Shaping a minibinder against L-rhamnose mutarotase

The starting design is a 73-residue minibinder that lays two helices against a mostly helical surface of its target, L-rhamnose mutarotase from Bacteroidota. All structures here are predictions, and every effect on binding is computed from them rather than measured.

Target sequence: MNPKFNWCFAMLLSLLFAGCFQTTTSSKTGPALEERVFVVNIADDDIKLKEYLQYHKQVWPEVEAGFKKAGYKKIVLYRYANLLVMTITVPAGADLNSMGKIAEGYDPKCAEWNKLMSNYQVGVKGTKPGETWVEATSFYSFINQ

Starting binder: QQKPQSPKEETAEEQKEREKARKVRELEEEIDRVRGPAQDLMKAGNPGSEEKIQALIMRLVSLRQRLFDVLNQ

The two are predicted to dock like this:
């Protein structure tokens, strides 16, 4: 009913409030950073796919400023066919829900960008209608010490 | 007893809404006009068409941004 609230949490960090695991993973070999991983699909429409990629050739400056204000250290988007994988590097123990609110609230353009991007995204298997990004859970890691 | 409202007697607010609706229709029609040729070129798969396809995609992105801006005013 109220897509605006879903959008506040859906763009790059959808459903983080419900599924945000703020457990610190072990990271003793580098800076006190942690990586969070999210997945979503692009709608099965070749034009939409090309438009989505085109938008990301020049992400709106206000959106990137919002990322900086929120404290994200690194954001990378990967694509395989219609699957998108986003990695977000943040300070260890960071509250992604709070960071997402800061990023989206930085400028009206940030919320507009999130709304626009949601027109291209569909949730992966196991998500509810209208949901987009969902956090992937780590189940194996190897650290060469 | 009730006089019908006509376009010539529109309030300023009604005129603004009419102008917004006209801009939306024009943008939607232009998007449709660009989308069709882009789809046709992609289906044809001709090796020399990538630049033309990309230009049409850039046009579509521009039009959708303008439509989004109009809808949110």
């Amino acid at each position: 009913m109220n897509p605006k609230f879903n959008w506040c949490f859906a763009m790059l960090l959808s459903l983080l409030f419900a599924g945000c695991f703020q457990t610190t993973t072990s990271s003793k070999t580098g800076p006190a950073l942690e990586e969070r991983v999210f997945v979503v699909n692009i709608a099965d429409d070749d034009i939409k796919l090309k438009e989505y990629l085109q938008y990301h050739k020049q992400v709106w400056p206000e959106v990137e400023a919002g990322f900086k204000k929120a404290g994200y250290k690194k954001i990378v988007l990967y694509r395989y066919a219609n699957l998108l994988v986003m990695t977000i590097t943040v300070p260890a123990g960071a509250d992604l829900n709070s960071m997402g609110k800061i990023a989206e609230g930085y400028d009206p353009k940030c919320a507009e960008w999130n709304k626009l991007m949601s027109n291209y995204q569909v949730g992966v298997k196991g998500t509810k209608p209208g949901e987009t990004w969902v956090e992937a859970t780590s189940f194996y890691s190897f650290i060469n010490q | 007893q009730q006089k019908p409202q006509s376009p010539k007697e529109e309030t300023a607010e009604e005129q603004k809404e009419r102008e917004k609706a006209r801009k939306v229709r024009e943008l939607e029609e232009e998007i449709d006009r660009v989308r069709g040729p882009a789809q046709d070129l992609m289906k044809a798969g001709n090796p020399g068409s990538e630049e033309k396809i990309q230009a049409l995609i850039m046009r579509l992105v521009s039009l959708r941004q303008r439509l989004f801006d109009v809808l949110n005013q």

The binder's first helix meets target Asp45, Asp46, Ile47 and Lys50. Its second helix runs along target Lys50, Glu51, Gln54 and Tyr55, passes Trp60, and reaches a charged patch around Glu112 and Lys115. Each step introduces one or two mutations into the parent sequence, meaning the best design so far.

What does p.Arg35Tyr do in the first helix? Binder Arg35 forms a salt bridge with target Asp45 and rests against Ile47. The mutation is expected to make little difference, so the parent sequence stays. Tyrosine hydrogen-bonds to Asp45 and still covers Ile47, which suggests that it can fill both the polar and the nonpolar role of arginine. Elsewhere, the salt bridge from binder Asp69 to target Lys109 disappears.

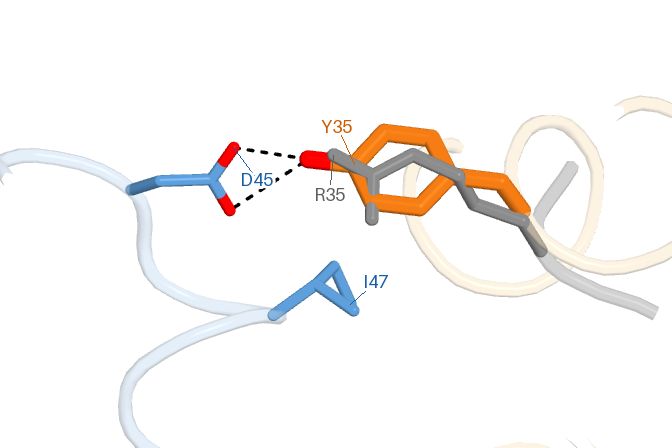
Binder p.Arg35Tyr beside target Asp45 and Ile47, with the old side chain in gray, the new one in orange and target residues in blue. In every panel, a dashed line is a polar contact in that particular model; only those that persist from model to model count as bonds in the text.

How do p.Arg35Leu and p.Ile53Leu fare together? They replace the arginine paired with target Asp45 and an isoleucine lying against target Lys50. Predicted binding is about the same, and neither is kept. Leu35 gives up the salt bridge and only grazes target Ile47, while Leu53 maintains the Lys50 contact; binder Phe68 also slips off target Glu112. The Asp45 salt bridge seems dispensable, although one mutation could be masking the other.

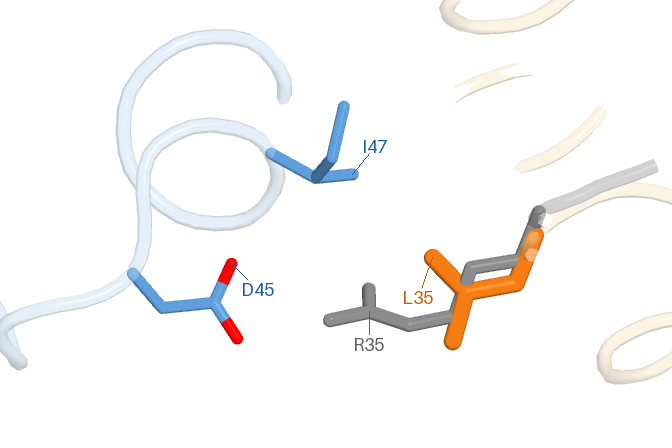
Binder p.Arg35Leu with target Asp45 and Ile47.

What follows from p.Met58Gln, where a methionine in the second helix leans on target Gln54? It is expected neither to help nor to hurt, and the parent sequence is unchanged. Glutamine touches the same target residue, though binder Gln65 loses contact with target Trp60. A polar side chain of similar length apparently serves as well as methionine here.

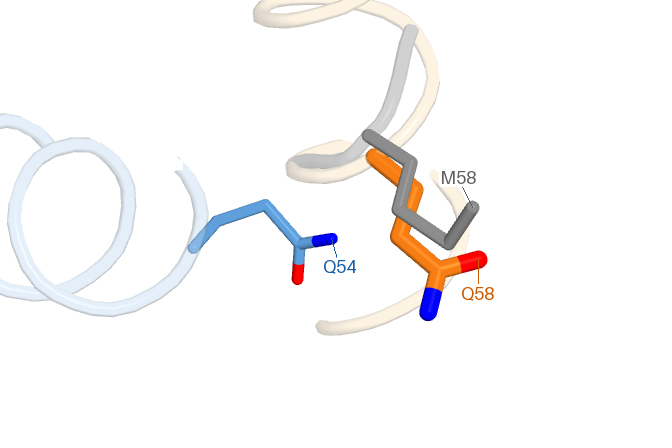
Binder p.Met58Gln next to target Gln54.

How does the interface respond to p.Phe68Val? The ring of binder Phe68, far along the second helix, lies against target Glu112 and Lys115. This mutation is expected to help, and it enters the parent sequence. Valine contacts target Trp60 and Glu112, and binder Asn72 gains a hydrogen bond to Glu112. The smaller side chain may let this end of the helix settle more comfortably against the target.

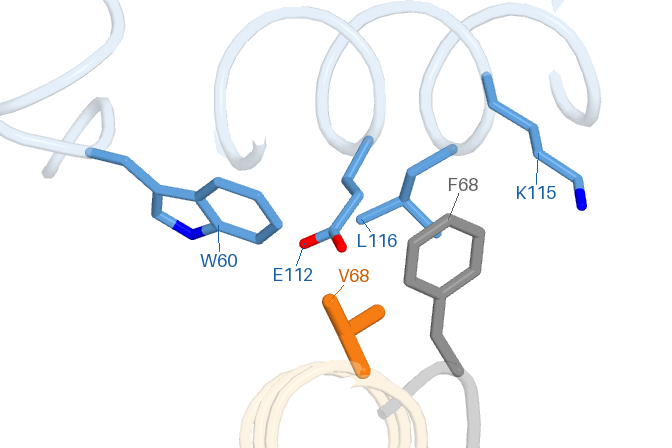
Binder p.Phe68Val among target Trp60, Glu112, Lys115 and Leu116.

What about p.Val61Lys, in the middle of the second helix? Binder Val61 nestles among target Glu51, Gln54 and Tyr55. The change is expected to hurt badly and is discarded. No reliable bound arrangement emerges, so the lysine's contacts are unknown. Despite the nearby negative charge of Glu51, a long, charged side chain probably cannot fit a space that suits compact, nonpolar valine.

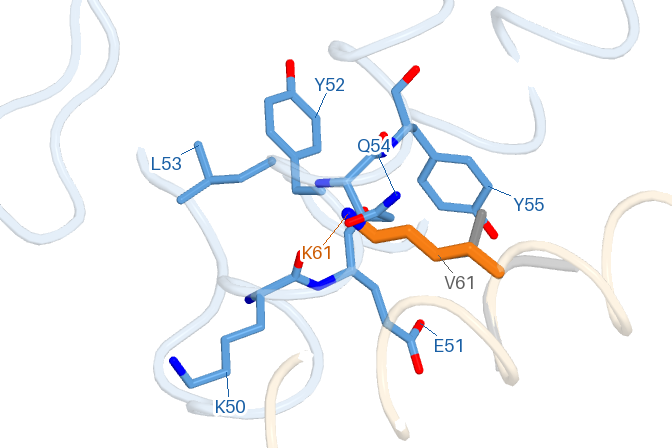
Binder p.Val61Lys laid onto the earlier design's pose, near target Glu51, Gln54 and Tyr55.

What happens one position earlier, with p.Leu60Trp? Binder Leu60 sits against target Glu51. A large loss of binding is predicted, and leucine stays. The variant cannot be placed on the target with any certainty. One plausible reading is that the position needs leucine's particular size and nonpolar shape, which a broad, rigid indole ring cannot reproduce.

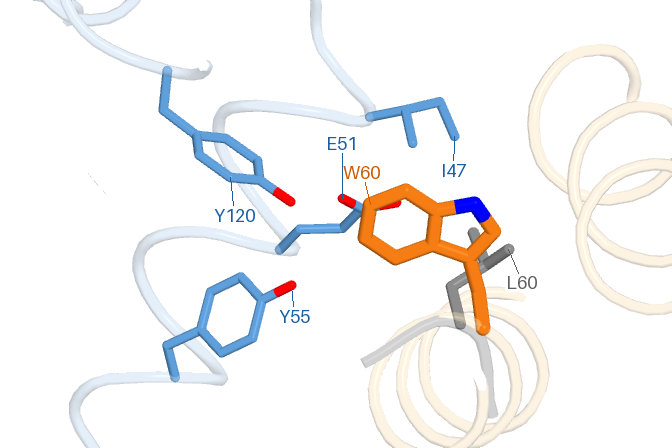
Binder p.Leu60Trp overlaid on the earlier design's pose, with target Ile47, Glu51, Tyr55 and Tyr120.

What comes of pairing p.Asp69His with p.Leu71Glu? Binder Asp69 makes a salt bridge with target Lys109, whereas Leu71 has no lasting contact with the target. Together the mutations are expected to help, and both join Val68 in the parent sequence. His69 lies against target Glu112 and hydrogen-bonds to it, and Glu71 forms a salt bridge with target Lys115. Binder Val68 gains contact with target Lys115 and Leu116, while binder Asn72 loses its hydrogen bond. Replacing an acid near Glu112 and adding one near Lys115 plausibly improves the charge match, but neither mutation can be credited alone.

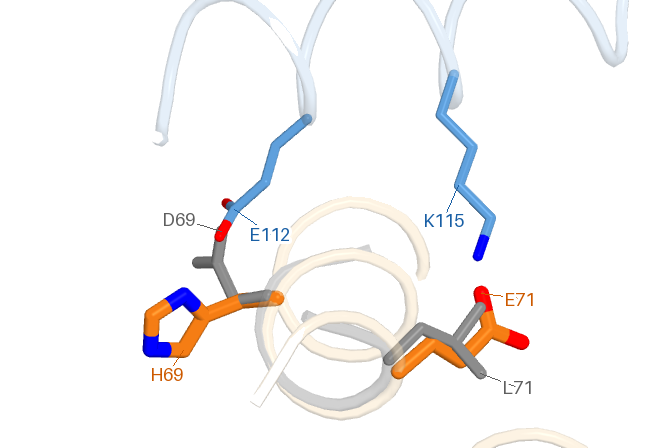
Binder p.Asp69His and p.Leu71Glu with target Glu112 and Lys115, the old binder laid onto the new pose.

Where does the combination of p.Leu60Lys and p.Val61Lys lead? Both original binder residues touch target Glu51, and the valine also meets target Gln54 and Tyr55. The pair is expected to hurt severely and is dropped. There is no trustworthy model of the complex to inspect, but burying charges in place of nonpolar side chains probably costs more than Glu51 can repay. Since p.Val61Lys has a similar effect alone, this step says little about lysine at position 60.

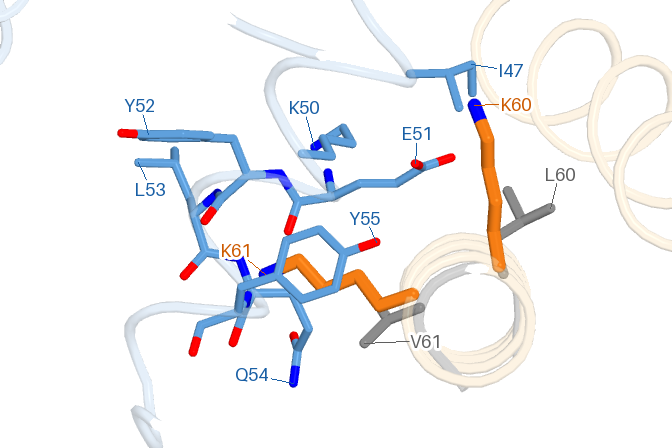
Binder p.Leu60Lys and p.Val61Lys placed on the earlier design's pose, with target Ile47 and Lys50 through Tyr55.

What is the effect of p.Gln54Trp? The binder's Gln54 hydrogen-bonds to a target glutamine that happens to be Gln54 as well. This mutation is expected to hurt, so the glutamine is retained. Tryptophan rests on target Lys50 and the hydrogen bond is gone. Packing also lapses between binder Ile53 and target Lys50, binder Ile57 and target Gln54, and binder Arg64 and target Glu51. The bulky ring seems both to remove a polar pairing and to unsettle the helix's fit.

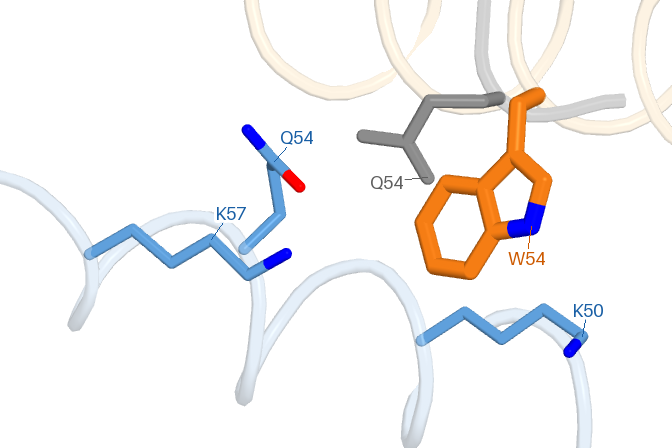
Binder p.Gln54Trp with target Lys50, Gln54 and Lys57.

How does p.Leu60Tyr compare with the parent sequence? It exchanges the binder leucine beside target Glu51 for an aromatic residue smaller than tryptophan. Tyrosine is expected to hurt a great deal and is not adopted. The binding arrangement is too uncertain to read contacts from, but the result fits a need for a moderately sized aliphatic side chain here.

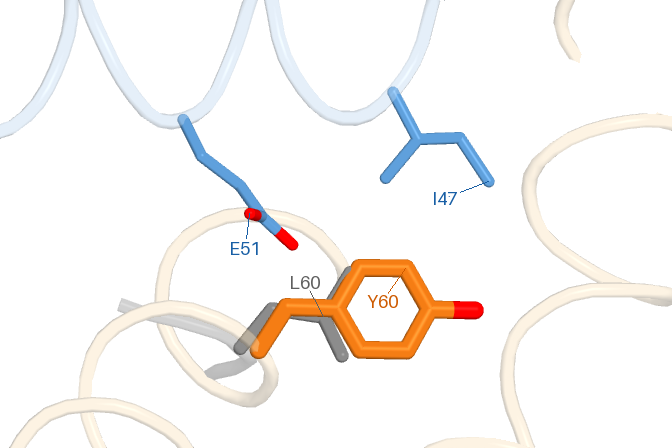
Binder p.Leu60Tyr near target Ile47 and Glu51.

What do p.Gln2Ala and p.Ile57Val do together? Binder Gln2 lies in a loop with no regular target partner, while Ile57 touches target Ile47, Lys50, Glu51 and Gln54. The predicted effect is neutral, and neither mutation goes forward. Ala2 likewise has no partner, and the shorter Val57 reaches only Lys50 and Glu51. Binder Ala38 gains contact with target Ile47 as binder Arg35 loses it, and binder Glu50 forms a salt bridge with target Lys50. These gains may offset the losses.

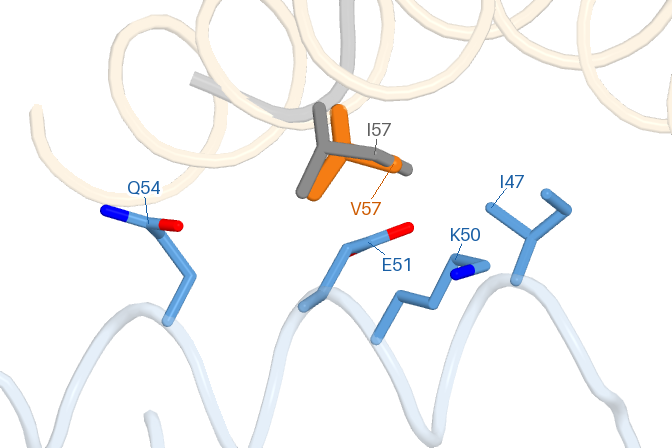
Binder p.Ile57Val among target Ile47, Lys50, Glu51 and Gln54.

What changes with p.Ala38Thr, where an alanine in the first helix just brushes target Ile47? Binding is expected to stay much as it is, and alanine remains. Threonine makes fuller contact with Ile47, but binder Ile57 loses its own contact there, and binder Arg64 no longer packs against target Glu51. The added bulk appears to redistribute packing without improving it.

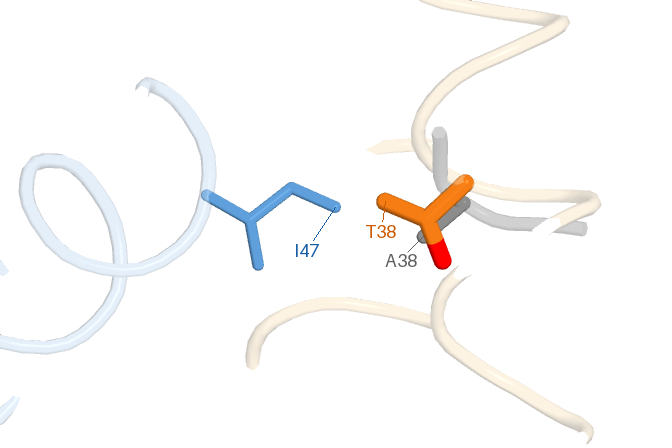
Binder p.Ala38Thr beside target Ile47.

How does the design take p.Leu60Glu? The binder leucine that touches target Glu51 becomes an acid of broadly similar size. This is expected to hurt sharply, and the parent sequence stands. The prediction offers no dependable placement of the binder. Repulsion from Glu51 may contribute, but with tryptophan and tyrosine also disfavored, the broader inference is that position 60 needs both modest size and nonpolar character.

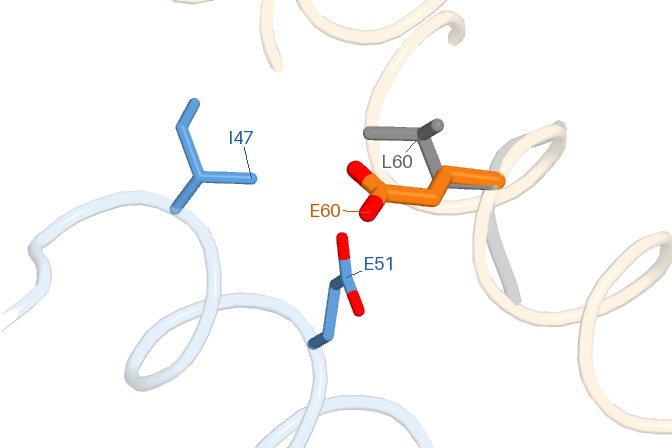
Binder p.Leu60Glu laid onto the earlier design's pose, with target Ile47 and Glu51.

What does p.Asn72Ser bring to the end of the second helix? In the parent sequence, binder Asn72 touches target Glu112 without hydrogen-bonding to it. Serine is expected to help and is carried forward. It keeps the contact and adds a hydrogen bond to Glu112, although binder Ile57 parts from target Gln54. The hydroxyl on this short side chain is probably better placed than asparagine's amide to meet the carboxylate.

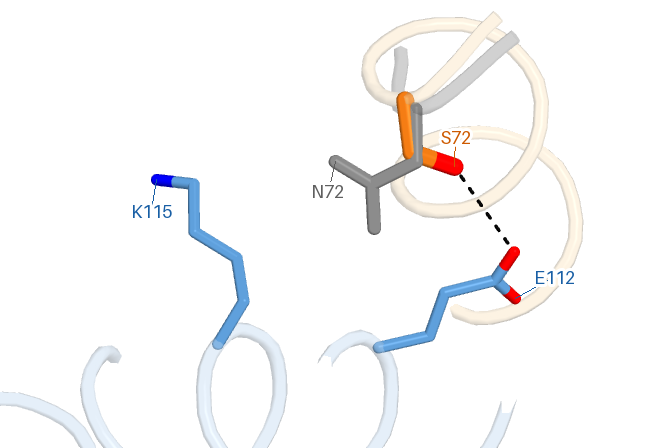
Binder p.Asn72Ser with target Glu112 and Lys115.

How does p.Ile57Val behave on its own? Binder Ile57 now lies against target Ile47, Lys50 and Glu51. No appreciable change in binding is predicted, so isoleucine stays. Valine holds on to Lys50 and Glu51, but both it and binder Arg35 lose their packing against Ile47. As in the earlier paired step, the extra reach of isoleucine seems to matter little.

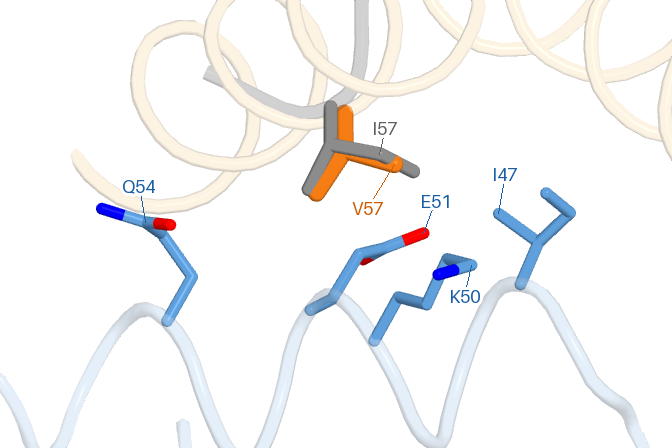
Binder p.Ile57Val with target Ile47, Lys50, Glu51 and Gln54.

What results from p.Gln39Lys with p.Ser49Asp? Binder Gln39, in the first helix, rests on target Ile47, and Ser49, in the second, makes no consistent target contact. The pair is expected to leave binding about level and is not kept. Lys39 still lies against Ile47, presumably through the hydrocarbon part of its side chain, and Asp49 finds no stable partner. Neither new charge appears to engage the target.

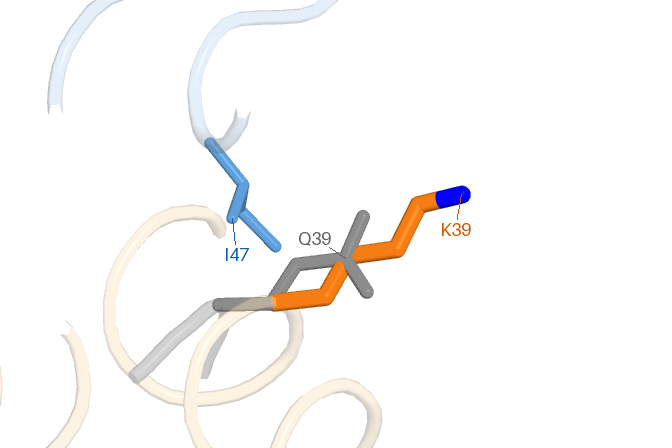
Binder p.Gln39Lys next to target Ile47.

The best design overall carries p.Phe68Val, p.Asp69His, p.Leu71Glu and p.Asn72Ser. It is predicted to bind far better than the starting design, and its interface is modelled with confidence.

Final binder: QQKPQSPKEETAEEQKEREKARKVRELEEEIDRVRGPAQDLMKAGNPGSEEKIQALIMRLVSLRQRLVHVESQ

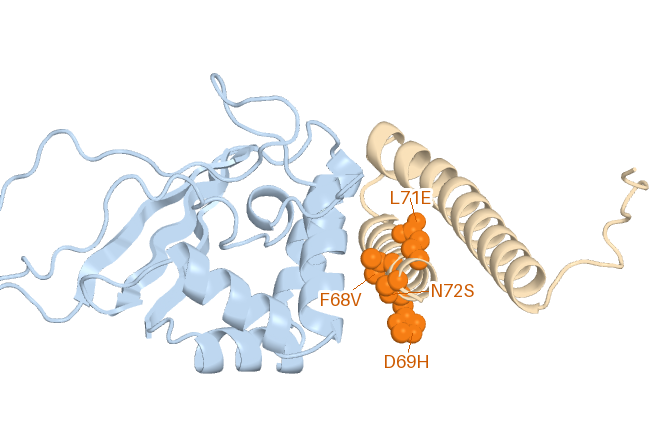
The whole final complex, with the target in pale blue, the binder in pale orange and side chains that differ from the start as orange spheres.

Against this target, the predictions favor a compact nonpolar center, with binder Leu60 against target Glu51 and binder Val61 among target Glu51, Gln54 and Tyr55. Beside it, binder position 57 accepts isoleucine or valine, and binder Gln54 supplies a hydrogen bond to target Gln54. In the final model, binder Arg64 forms a salt bridge with target Glu51, Gln65 hydrogen-bonds to target Trp60, and Met42 lies against target Asp46 and Lys50, though no step tests these residues. Binder positions 35, 38, 39, 53 and 58 tolerate the substitutions tried, without predicted gain.

The predicted gains come from the end of the second helix, facing target Glu112, Lys115 and Leu116. There the favored pattern is a small nonpolar side chain at binder position 68, with hydrogen-bond partners for Glu112 at 69 and 72. Binder Glu71 accompanies His69, but its salt bridge is not among the final contacts, so its own value is uncertain. The predictions argue against aromatic or acidic residues at binder position 60, lysine at 61, and a bulky ring in place of the glutamine at 54.